Student: The site here is a greasy patch of alanines and leucines on helices, with glutamates and arginines set among them. A small protein has to cover the nonpolar part closely and still answer the charges. The target is RuvA from a Dehalococcoidia bacterium, the Holliday junction branch migration subunit, and the binder is a 63-residue minibinder.
Target sequence: MIEALTGRIVRVGPEGLTLEVGPVTLRLVIPPGSGDRFGRPGQVATVFTSLQVRDDGVALYGFPAAADRDLFEVLLDVSRVGPKAALSIIGRLGPDRFWQAVGSGDAALLGAVPGIGKKTAERLIFELRGRLPAAQPAAGAPEDAELLAALTALGYSTAEALAAIRAVPPADGLPLEERLRRVLAALAGRAGH
Starting binder: SAKRLKRIAMLVIAALLSMANDNGDEEFYEEVEELREEAEKAKDEDGISEILDQLREVLRRRQ

The two are predicted to dock like this:
């Protein structure tokens, strides 16, 4: 319904943002510790929003980037994950680190987020592993998408493949096939069993 | 798409040929080279997918 709001920041708090949009002043709930990413009072900001209607009221959630808002809405689809837990995940990890943890099965990292226990962390990994952003390598590197496709064709899991790709970054003058060879060598060194 | 999948197969083949050469594994090299010839002839996704399955198996036997 409301995709984004552009207005003047009136007040920034640890979990809240007050935004003046023309004659309307709105209270938005934001991820803990994200206030610096919006700006300071008096500055104009664009805030990506999610309007949530609950039995006990209406809340407008605000995010500094669309990817953060999109993750919030994905997290709310997970059973036993409410807005407070979703905001904590986004505030502590952000989208990139969150999806990396899901892909690698890192329940310990997810469980360390305030309000997220081991049981919820395992549920997140289980329910969301099939929903990993498929064609979205974090750096936006087209080579990484090709490497991932090659490694999954060879039977490596997405988590294994992404970890190995990160360990062998691109470099000037490094052909893609040589980079894949190095990624495969890294995987062979890690595949103890 | 068959074109993209073929590009992926040729990338895998190039990497495996390089690996076989570095290791001095002539049998590995010849197995991958034969699959390279088949991949160049393949025209549809099913043919290329089968070649990728065989490349996966050849690599698995070396691990």
């Amino acid at each position: 319904m409301i995709e984004a709001l552009t207005g003047r920041i009136v007040r920034v708090g640890p979990e809240g943002l007050t935004l003046e949009v023309g004659p309307v002043t709105l209270r938005l709930v934001i991820p803990p510790g994200s206030g610096d990413r919006f700006g300071r009072p008096g500055q104009v900001a664009t805030v990506f929003t999610s309007l949530q209607v609950r039995d006990d009221g209406v809340a407008l959630y605000g995010f500094p980037a669309a990817a953060d808002r999109d993750l919030f809405e994905v997290l709310l689809d997970v059973s036993r994950v409410g807005p407070k837990a979703a905001l904590s995940i986004i505030g502590r990890l952000g989208p990139d680190r969150f999806w990396q943890a899901v892909g690698s099965g890192d329940a310990a990292l997810l469980g360390a987020v305030p309000g997220i226990g081991k049981k919820t962390a395992e549920r997140l990994i289980f329910e969301l592993r099939g929903r990993l952003p498929a064609a979205q390598p974090a750096a936006g590197a087209p080579e990484d998408a090709e490497l991932l496709a090659a490694l999954t064709a060879l039977g490596y899991s997405t988590a294994e493949a992404l970890a190995a790709i990160r360990a062998v970054p691109p470099a000037d003058g490094l052909p893609l096939e040589e980079r894949l060879r190095r990624v495969l060598a890294a995987l062979a060194g890690r595949a103890g069993h | 798409s068959a074109k993209r999948l073929k590009r992926i197969a040729m990338l895998v083949i190039a990497a495996l040929l390089s690996m076989a050469n570095d290791n001095g594994d002539e049998e590995f090299y010849e197995e991958v080279e034969e699959l390279r010839e088949e991949a160049e002839k393949a025209k549809d996704e099913d043919g290329i997918s089968e070649i990728l399955d065989q490349l996966r198996e050849v690599l698995r036997r070396r691990q």

Tutor: No laboratory measurements stand behind what follows; the structures and the binding effects are all computed predictions. The starting design is the first current lead. Its helix 1 lies along the target's helices, and its helix 3 reaches target residues A153 and L154.

Student: Take L11N, D22N and R56K together. In the binder, L11 packs against target L176, E177 and L180, D22 forms a salt bridge with R181, and R56 rests on L154. How should this variant rank against the current lead?

Tutor: Far below it, by prediction, so the lead stays. N11 keeps only light contact around L176 and L180, while K56 still reaches L154. N22 touches R181 but has no charge to pair with it, which is a likely part of the loss. A new hydrogen bond from S18 to E178 doesn't make up for it.

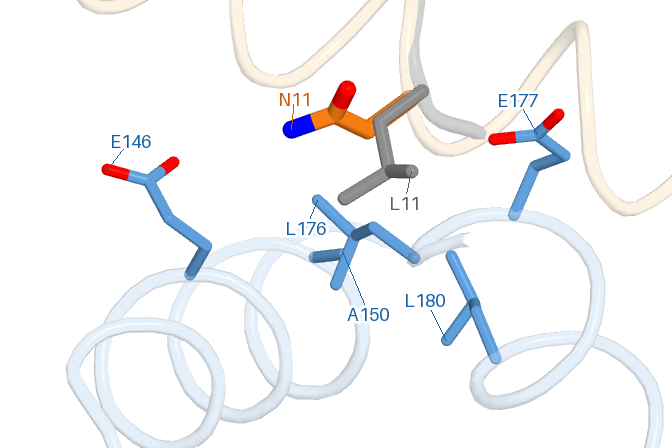
Close-up of L11N, with the old side chain gray, the new one orange and target residues E146, A150, L176, E177 and L180 blue. The close-ups each come from a single predicted structure, whose polar contacts are dashed; the text follows the consensus of the predictions, so the two can differ.

Student: Next, V12Y, M19V and Q63A. V12 sits on A150 and L154, M19 on L184, and Q63 hydrogen-bonds to Y156. Is it worth trying?

Tutor: Probably not; binding is predicted to fall a long way, and the lead is unchanged. The model doesn't settle on a placement, so there are no new contacts to read. One plausible factor is that tyrosine is much bulkier than valine beside A150.

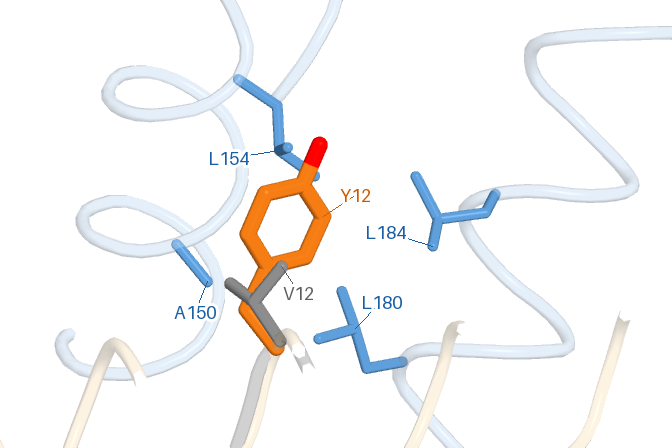
Close-up of V12Y laid onto the earlier design's pose, with target residues A150, L154, L180 and L184.

Student: What about V12T, A14E and A15H? V12 covers A150 and L154, A14 lies on E177, and A15 touches L180 and R181. Does the swap make the association less stable?

Tutor: Yes, much less stable, as modelled. The lead holds, and again no reliable pose emerges. E14 would put a negative charge near E177, also negative, which may contribute.

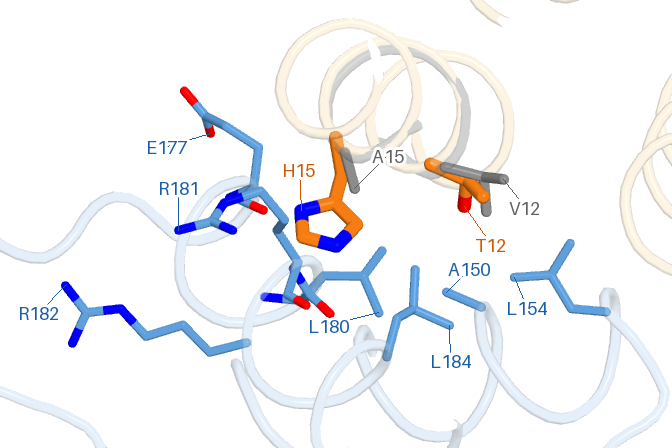
Close-up of A15H and V12T laid onto the earlier design's pose, with target residues A150, L154, E177, L180, R181, R182 and L184.

Student: Now S18F with D22P. S18 only grazes E178 and R181; D22 holds the salt bridge to R181. Would this tighten or loosen the grip?

Tutor: Loosen it badly, the prediction says, so the lead remains. The new contacts can't be trusted. Proline disfavors the middle of a helix and carries no charge for R181, so D22P is a reasonable suspect, though S18F isn't cleared.

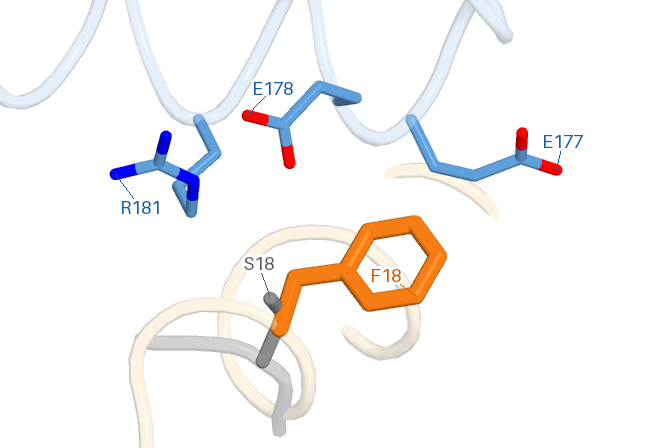
Close-up of S18F, with target residues E177, E178 and R181.

Student: L11F and L52F keep things greasy. L11 packs on L176, E177 and L180, and L52 on A153. Where does that variant rank?

Tutor: Far below the lead, which is kept, according to the prediction. Yet F11 touches more than leucine did, adding E146, L147 and A150, and F52 still meets A153. The contacts don't explain the drop; they only show that more contact isn't always predicted to bind better.

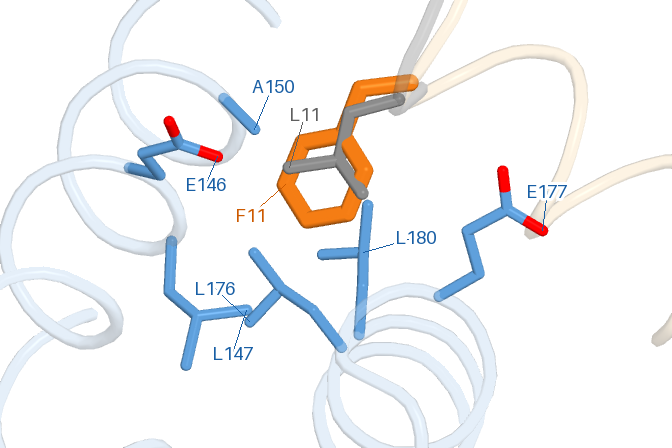
Close-up of L11F, with target residues E146, L147, A150, L176, E177 and L180.

Student: Consider R7N, L11Q and A15R. R7 forms a salt bridge with E146, L11 fills the space by L176, E177 and L180, and A15 sits on L180 and R181. Worth it?

Tutor: Probably not; a large fall in binding is predicted, and the lead stands. No dependable pose comes out. R15 would bring a positive charge up to R181, also positive, which probably doesn't help.

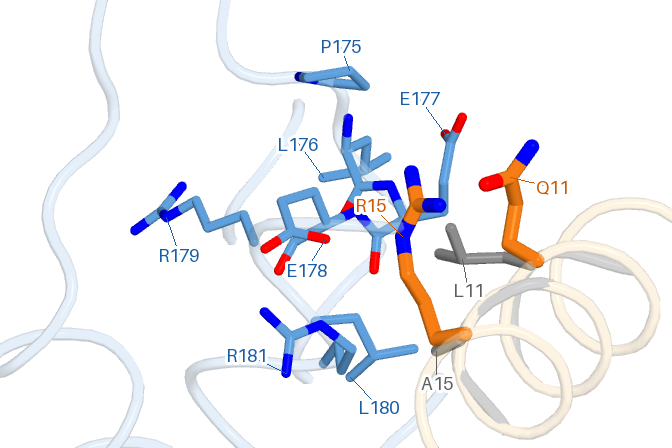
Close-up of L11Q and A15R laid onto the earlier design's pose, with target residues P175, L176, E177, E178, R179, L180 and R181.

Student: On helix 3, try L55V and L59S. L55 touches L154 lightly, and L59 packs on it properly. Is the complex less stable for it?

Tutor: Yes, by a wide margin in the predictions, so the lead doesn't change. V55 keeps its light touch, but S59 is reduced to one as well. Serine is small and polar, a poor replacement for leucine against L154, and that may be the main cost.

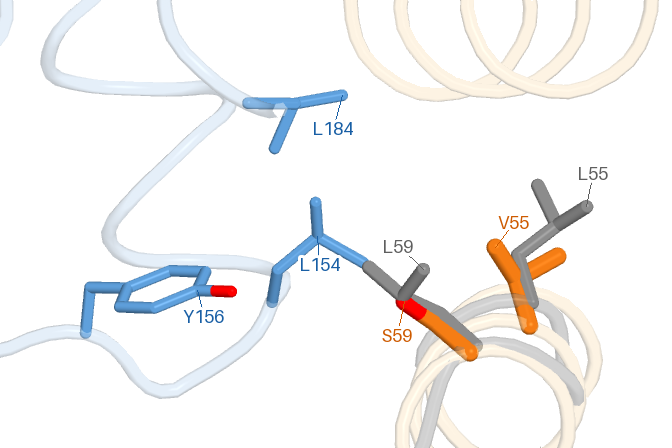
Close-up of L59S and L55V, with target residues L154, Y156 and L184.

Student: R4M and R7G remove two arginines. R4 brushes A145 and A149, while R7 pairs with E146. Tighter or looser?

Tutor: Much looser, as computed; the lead stays put. Neither M4 nor G7 holds a lasting contact, and I8 loses its contact with E146. Glycine has no side chain to offer E146, so the lost salt bridge is the likeliest reason.

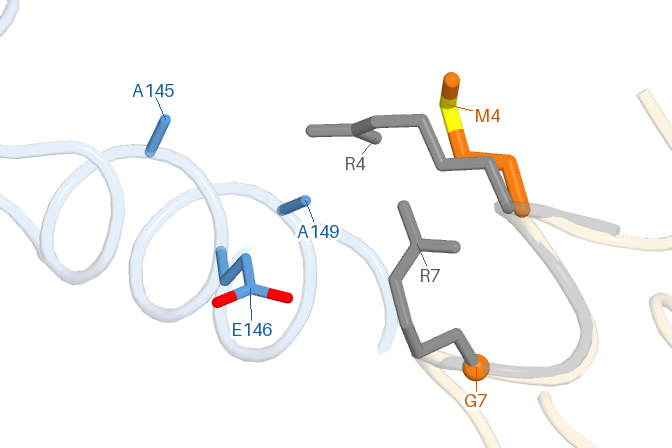
Close-up of R4M and R7G, with target residues A145, E146 and A149.

Student: R4V and I8V, then. R4 makes that same light contact with A145 and A149, and I8 packs on E146, A149 and A150. How does the pair rank?

Tutor: Below the lead, which is retained; the predicted loss is plain rather than large. V8 still packs on A149 and A150 but no longer reaches E146, and V4 finds no steady partner. Valine is shorter than either residue it replaces, which fits the thinner contact.

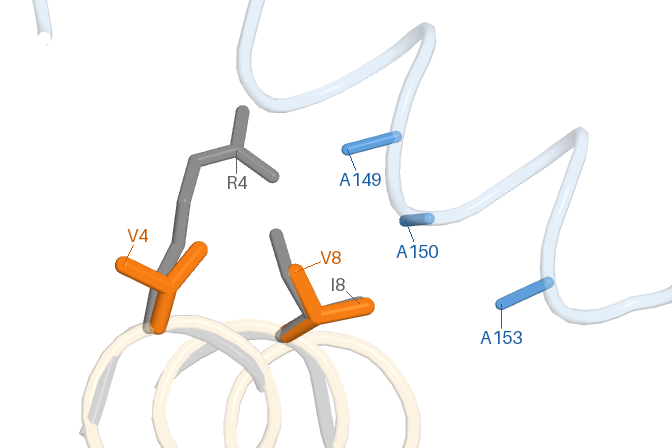
Close-up of I8V and R4V, with the old binder laid onto the new pose and target residues A149, A150 and A153.

Student: What of I8Y with R56V? I8 covers E146, A149 and A150, and R56 lies on L154. Worth trying?

Tutor: Probably not, since binding is predicted to drop sharply. The lead is still the starting design. The model gives no trustworthy pose, so any reason is tentative; tyrosine's bulk against small alanines is one candidate.

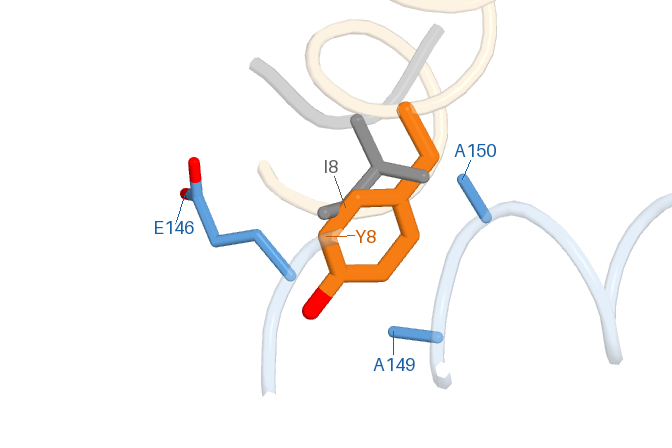
Close-up of I8Y, with target residues E146, A149 and A150.

Student: R4W and L11Q: R4 has its slight contact with A145 and A149, and L11 its packing on L176, E177 and L180. Does this weaken the association?

Tutor: Yes, severely, in the prediction, and the lead carries on. The pose is again unreliable. Q11 would set a polar amide among leucines, which may be costly, but W4 changes too, so the blame can't be assigned.

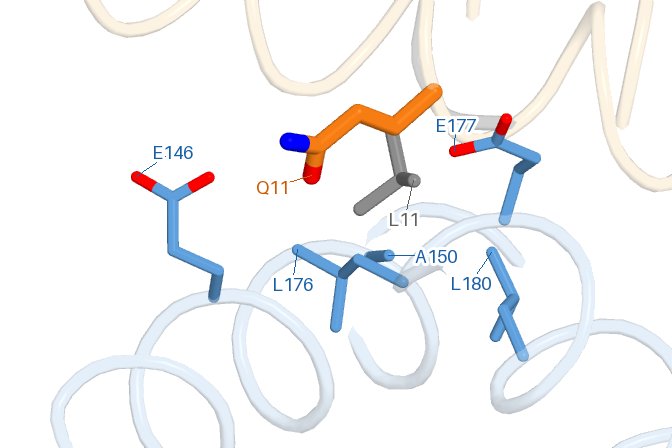
Close-up of L11Q laid onto the earlier design's pose, with target residues E146, A150, L176, E177 and L180.

Student: Now I8T, V12I and A14G. I8 packs on E146, A149 and A150, V12 on A150 and L154, and A14 on E177. Tighten or loosen?

Tutor: Tighten, by prediction, so this variant becomes the current lead and all three swaps carry forward. T8 keeps only A150, I12 holds A150 and L154, and G14 merely grazes E177. The listed contacts get thinner, so they don't explain the gain, and no single swap can claim it.

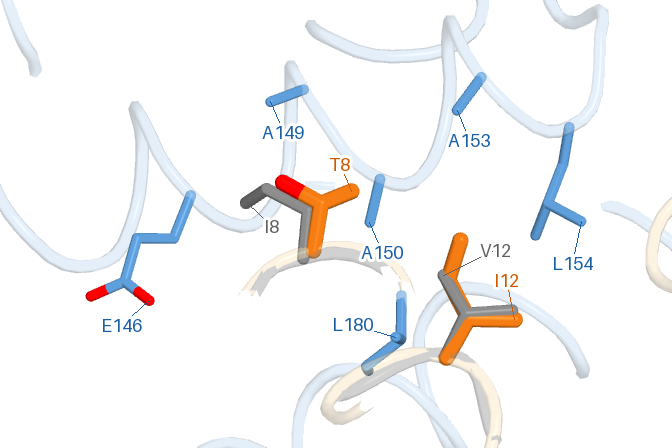
Close-up of V12I and I8T, with target residues E146, A149, A150, A153, L154 and L180.

Student: On that new lead, M10K and S18A. M10 skims E177, and S18 skims E178 and R181. How does the variant rank?

Tutor: About level with the lead, the prediction says, so the lead isn't replaced. K10 still skims E177, and A18 keeps a slight touch on R181. Both positions had little contact to lose, which probably explains the small effect.

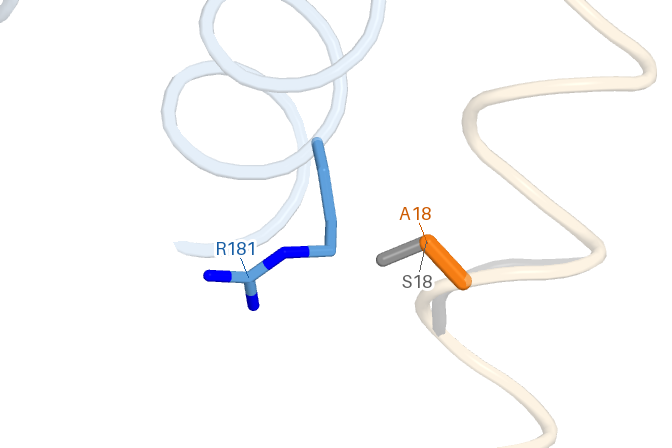
Close-up of S18A, with the old binder laid onto the new pose and target residue R181.

Student: L11I and A15Y? L11 now packs on E146 as well as L176, E177 and L180, and A15 sits on L180 and R181. Worth it?

Tutor: Probably not; a steep fall is predicted, and the lead survives. No firm pose is found. Tyrosine is far larger than alanine, so crowding near L180 and R181 is a fair guess, but L11I may share the cost.

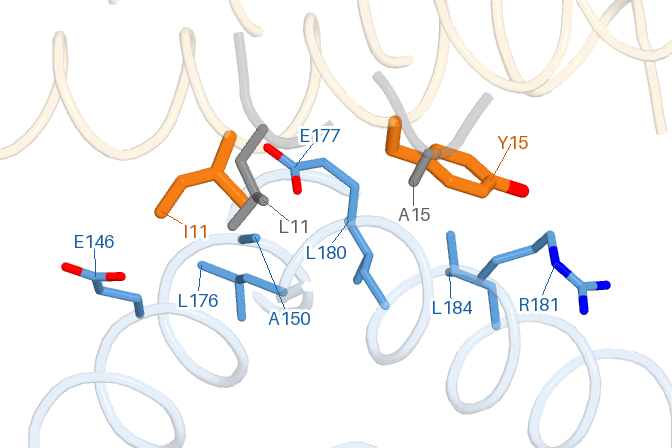
Close-up of L11I and A15Y, with target residues E146, A150, L176, E177, L180, R181 and L184.

Student: T8M, L55V and Q63S: T8 packs on A150, L55 lightly touches L154, and Q63 hydrogen-bonds to Y156. Less stable?

Tutor: Yes, far less, as modelled, and the lead is kept. M8 gains A149 and A153, and V55 is much as before. But S63 makes no steady contact, and L11 lets go of E146. The lost hydrogen bond to Y156 may matter, though the trio can't be separated.

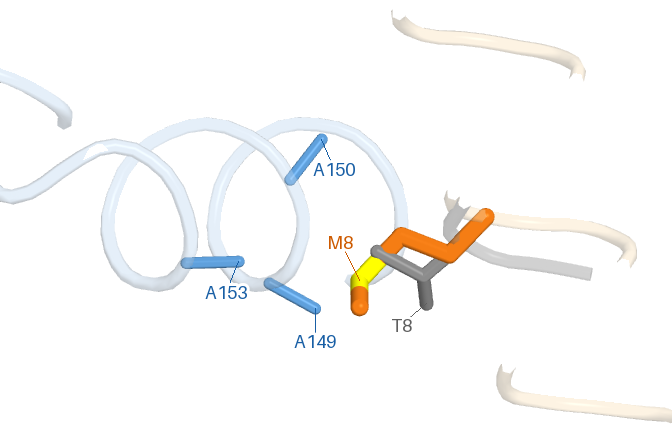
Close-up of T8M, with target residues A149, A150 and A153.

Student: R56Y and Q63V. R56 packs on L154, and Q63 holds the hydrogen bond to Y156. Would the grip tighten or loosen?

Tutor: Loosen greatly, by prediction; the lead stays. Y56 packs on L154 and Y156, and V63 on A188, but L11 loses E146 and L59 loses L154. Valine's side chain can't hydrogen-bond, so Y156 loses that partner, perhaps part of the cost.

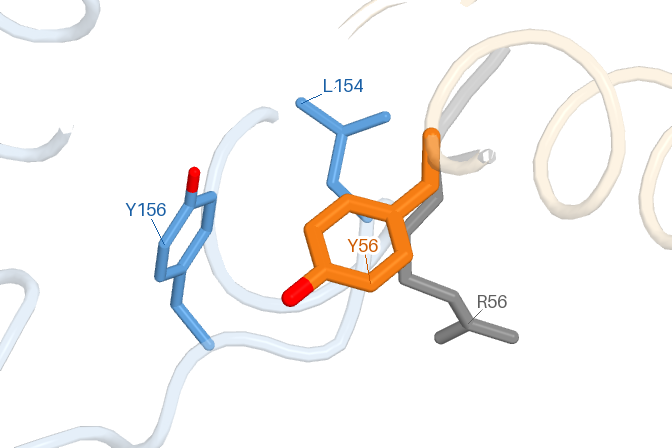
Close-up of R56Y, with the old binder laid onto the new pose and target residues L154 and Y156.

Student: Last, S18L and L59Y. S18 barely meets E178 and R181, and L59 packs on L154. Where does this one rank?

Tutor: Above the lead, by prediction, so it takes over with both swaps. L18 packs on E177, E178 and R181. Y59 covers L154, Y156 and L184 and hydrogen-bonds to Y156. Tyrosine offers both a nonpolar ring and a polar hydroxyl, which suits that mixed corner, but the pair was tried only together.

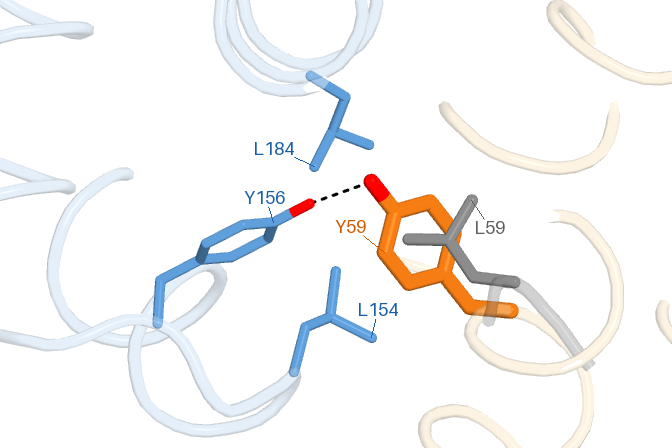
Close-up of L59Y, with target residues L154, Y156 and L184.

Student: So which design finishes as the overall best?

Tutor: This last one, carrying I8T, V12I, A14G, S18L and L59Y. It is predicted to bind far better than the start.
Final binder: SAKRLKRTAMLIIGALLLMANDNGDEEFYEEVEELREEAEKAKDEDGISEILDQLREVYRRRQ

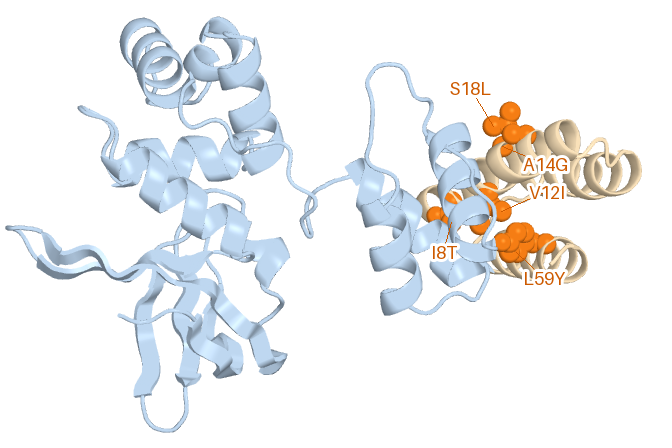
The whole final complex, with the target pale blue, the binder pale orange and the side chains that differ from the start shown as orange spheres.

Student: What does this target want from a binder, then?

Tutor: Every variant combined swaps, so these are leanings. At the ends of helix 1, the predictions favor charges that match the target's: R7 for E146 and D22 for R181. Between them they favor leucine at 11, since N, Q, F and I all came with large losses, and a small alanine at 15, where H, R and Y did too. Position 12 does best with a compact, branched nonpolar residue, valine or isoleucine; T and Y sat in losing variants. Position 8 tolerates threonine, while V, Y and M fared worse in company. Position 18 has room for leucine, though phenylalanine failed alongside D22P. On helix 3, the predictions favor keeping R56 and placing tyrosine at 59, where it can meet L154 and Y156; serine there looks poor. What to avoid is polar side chains at 11, bulk or positive charge at 15, negative charge at 14 facing E177, and any trade that gives up a salt bridge.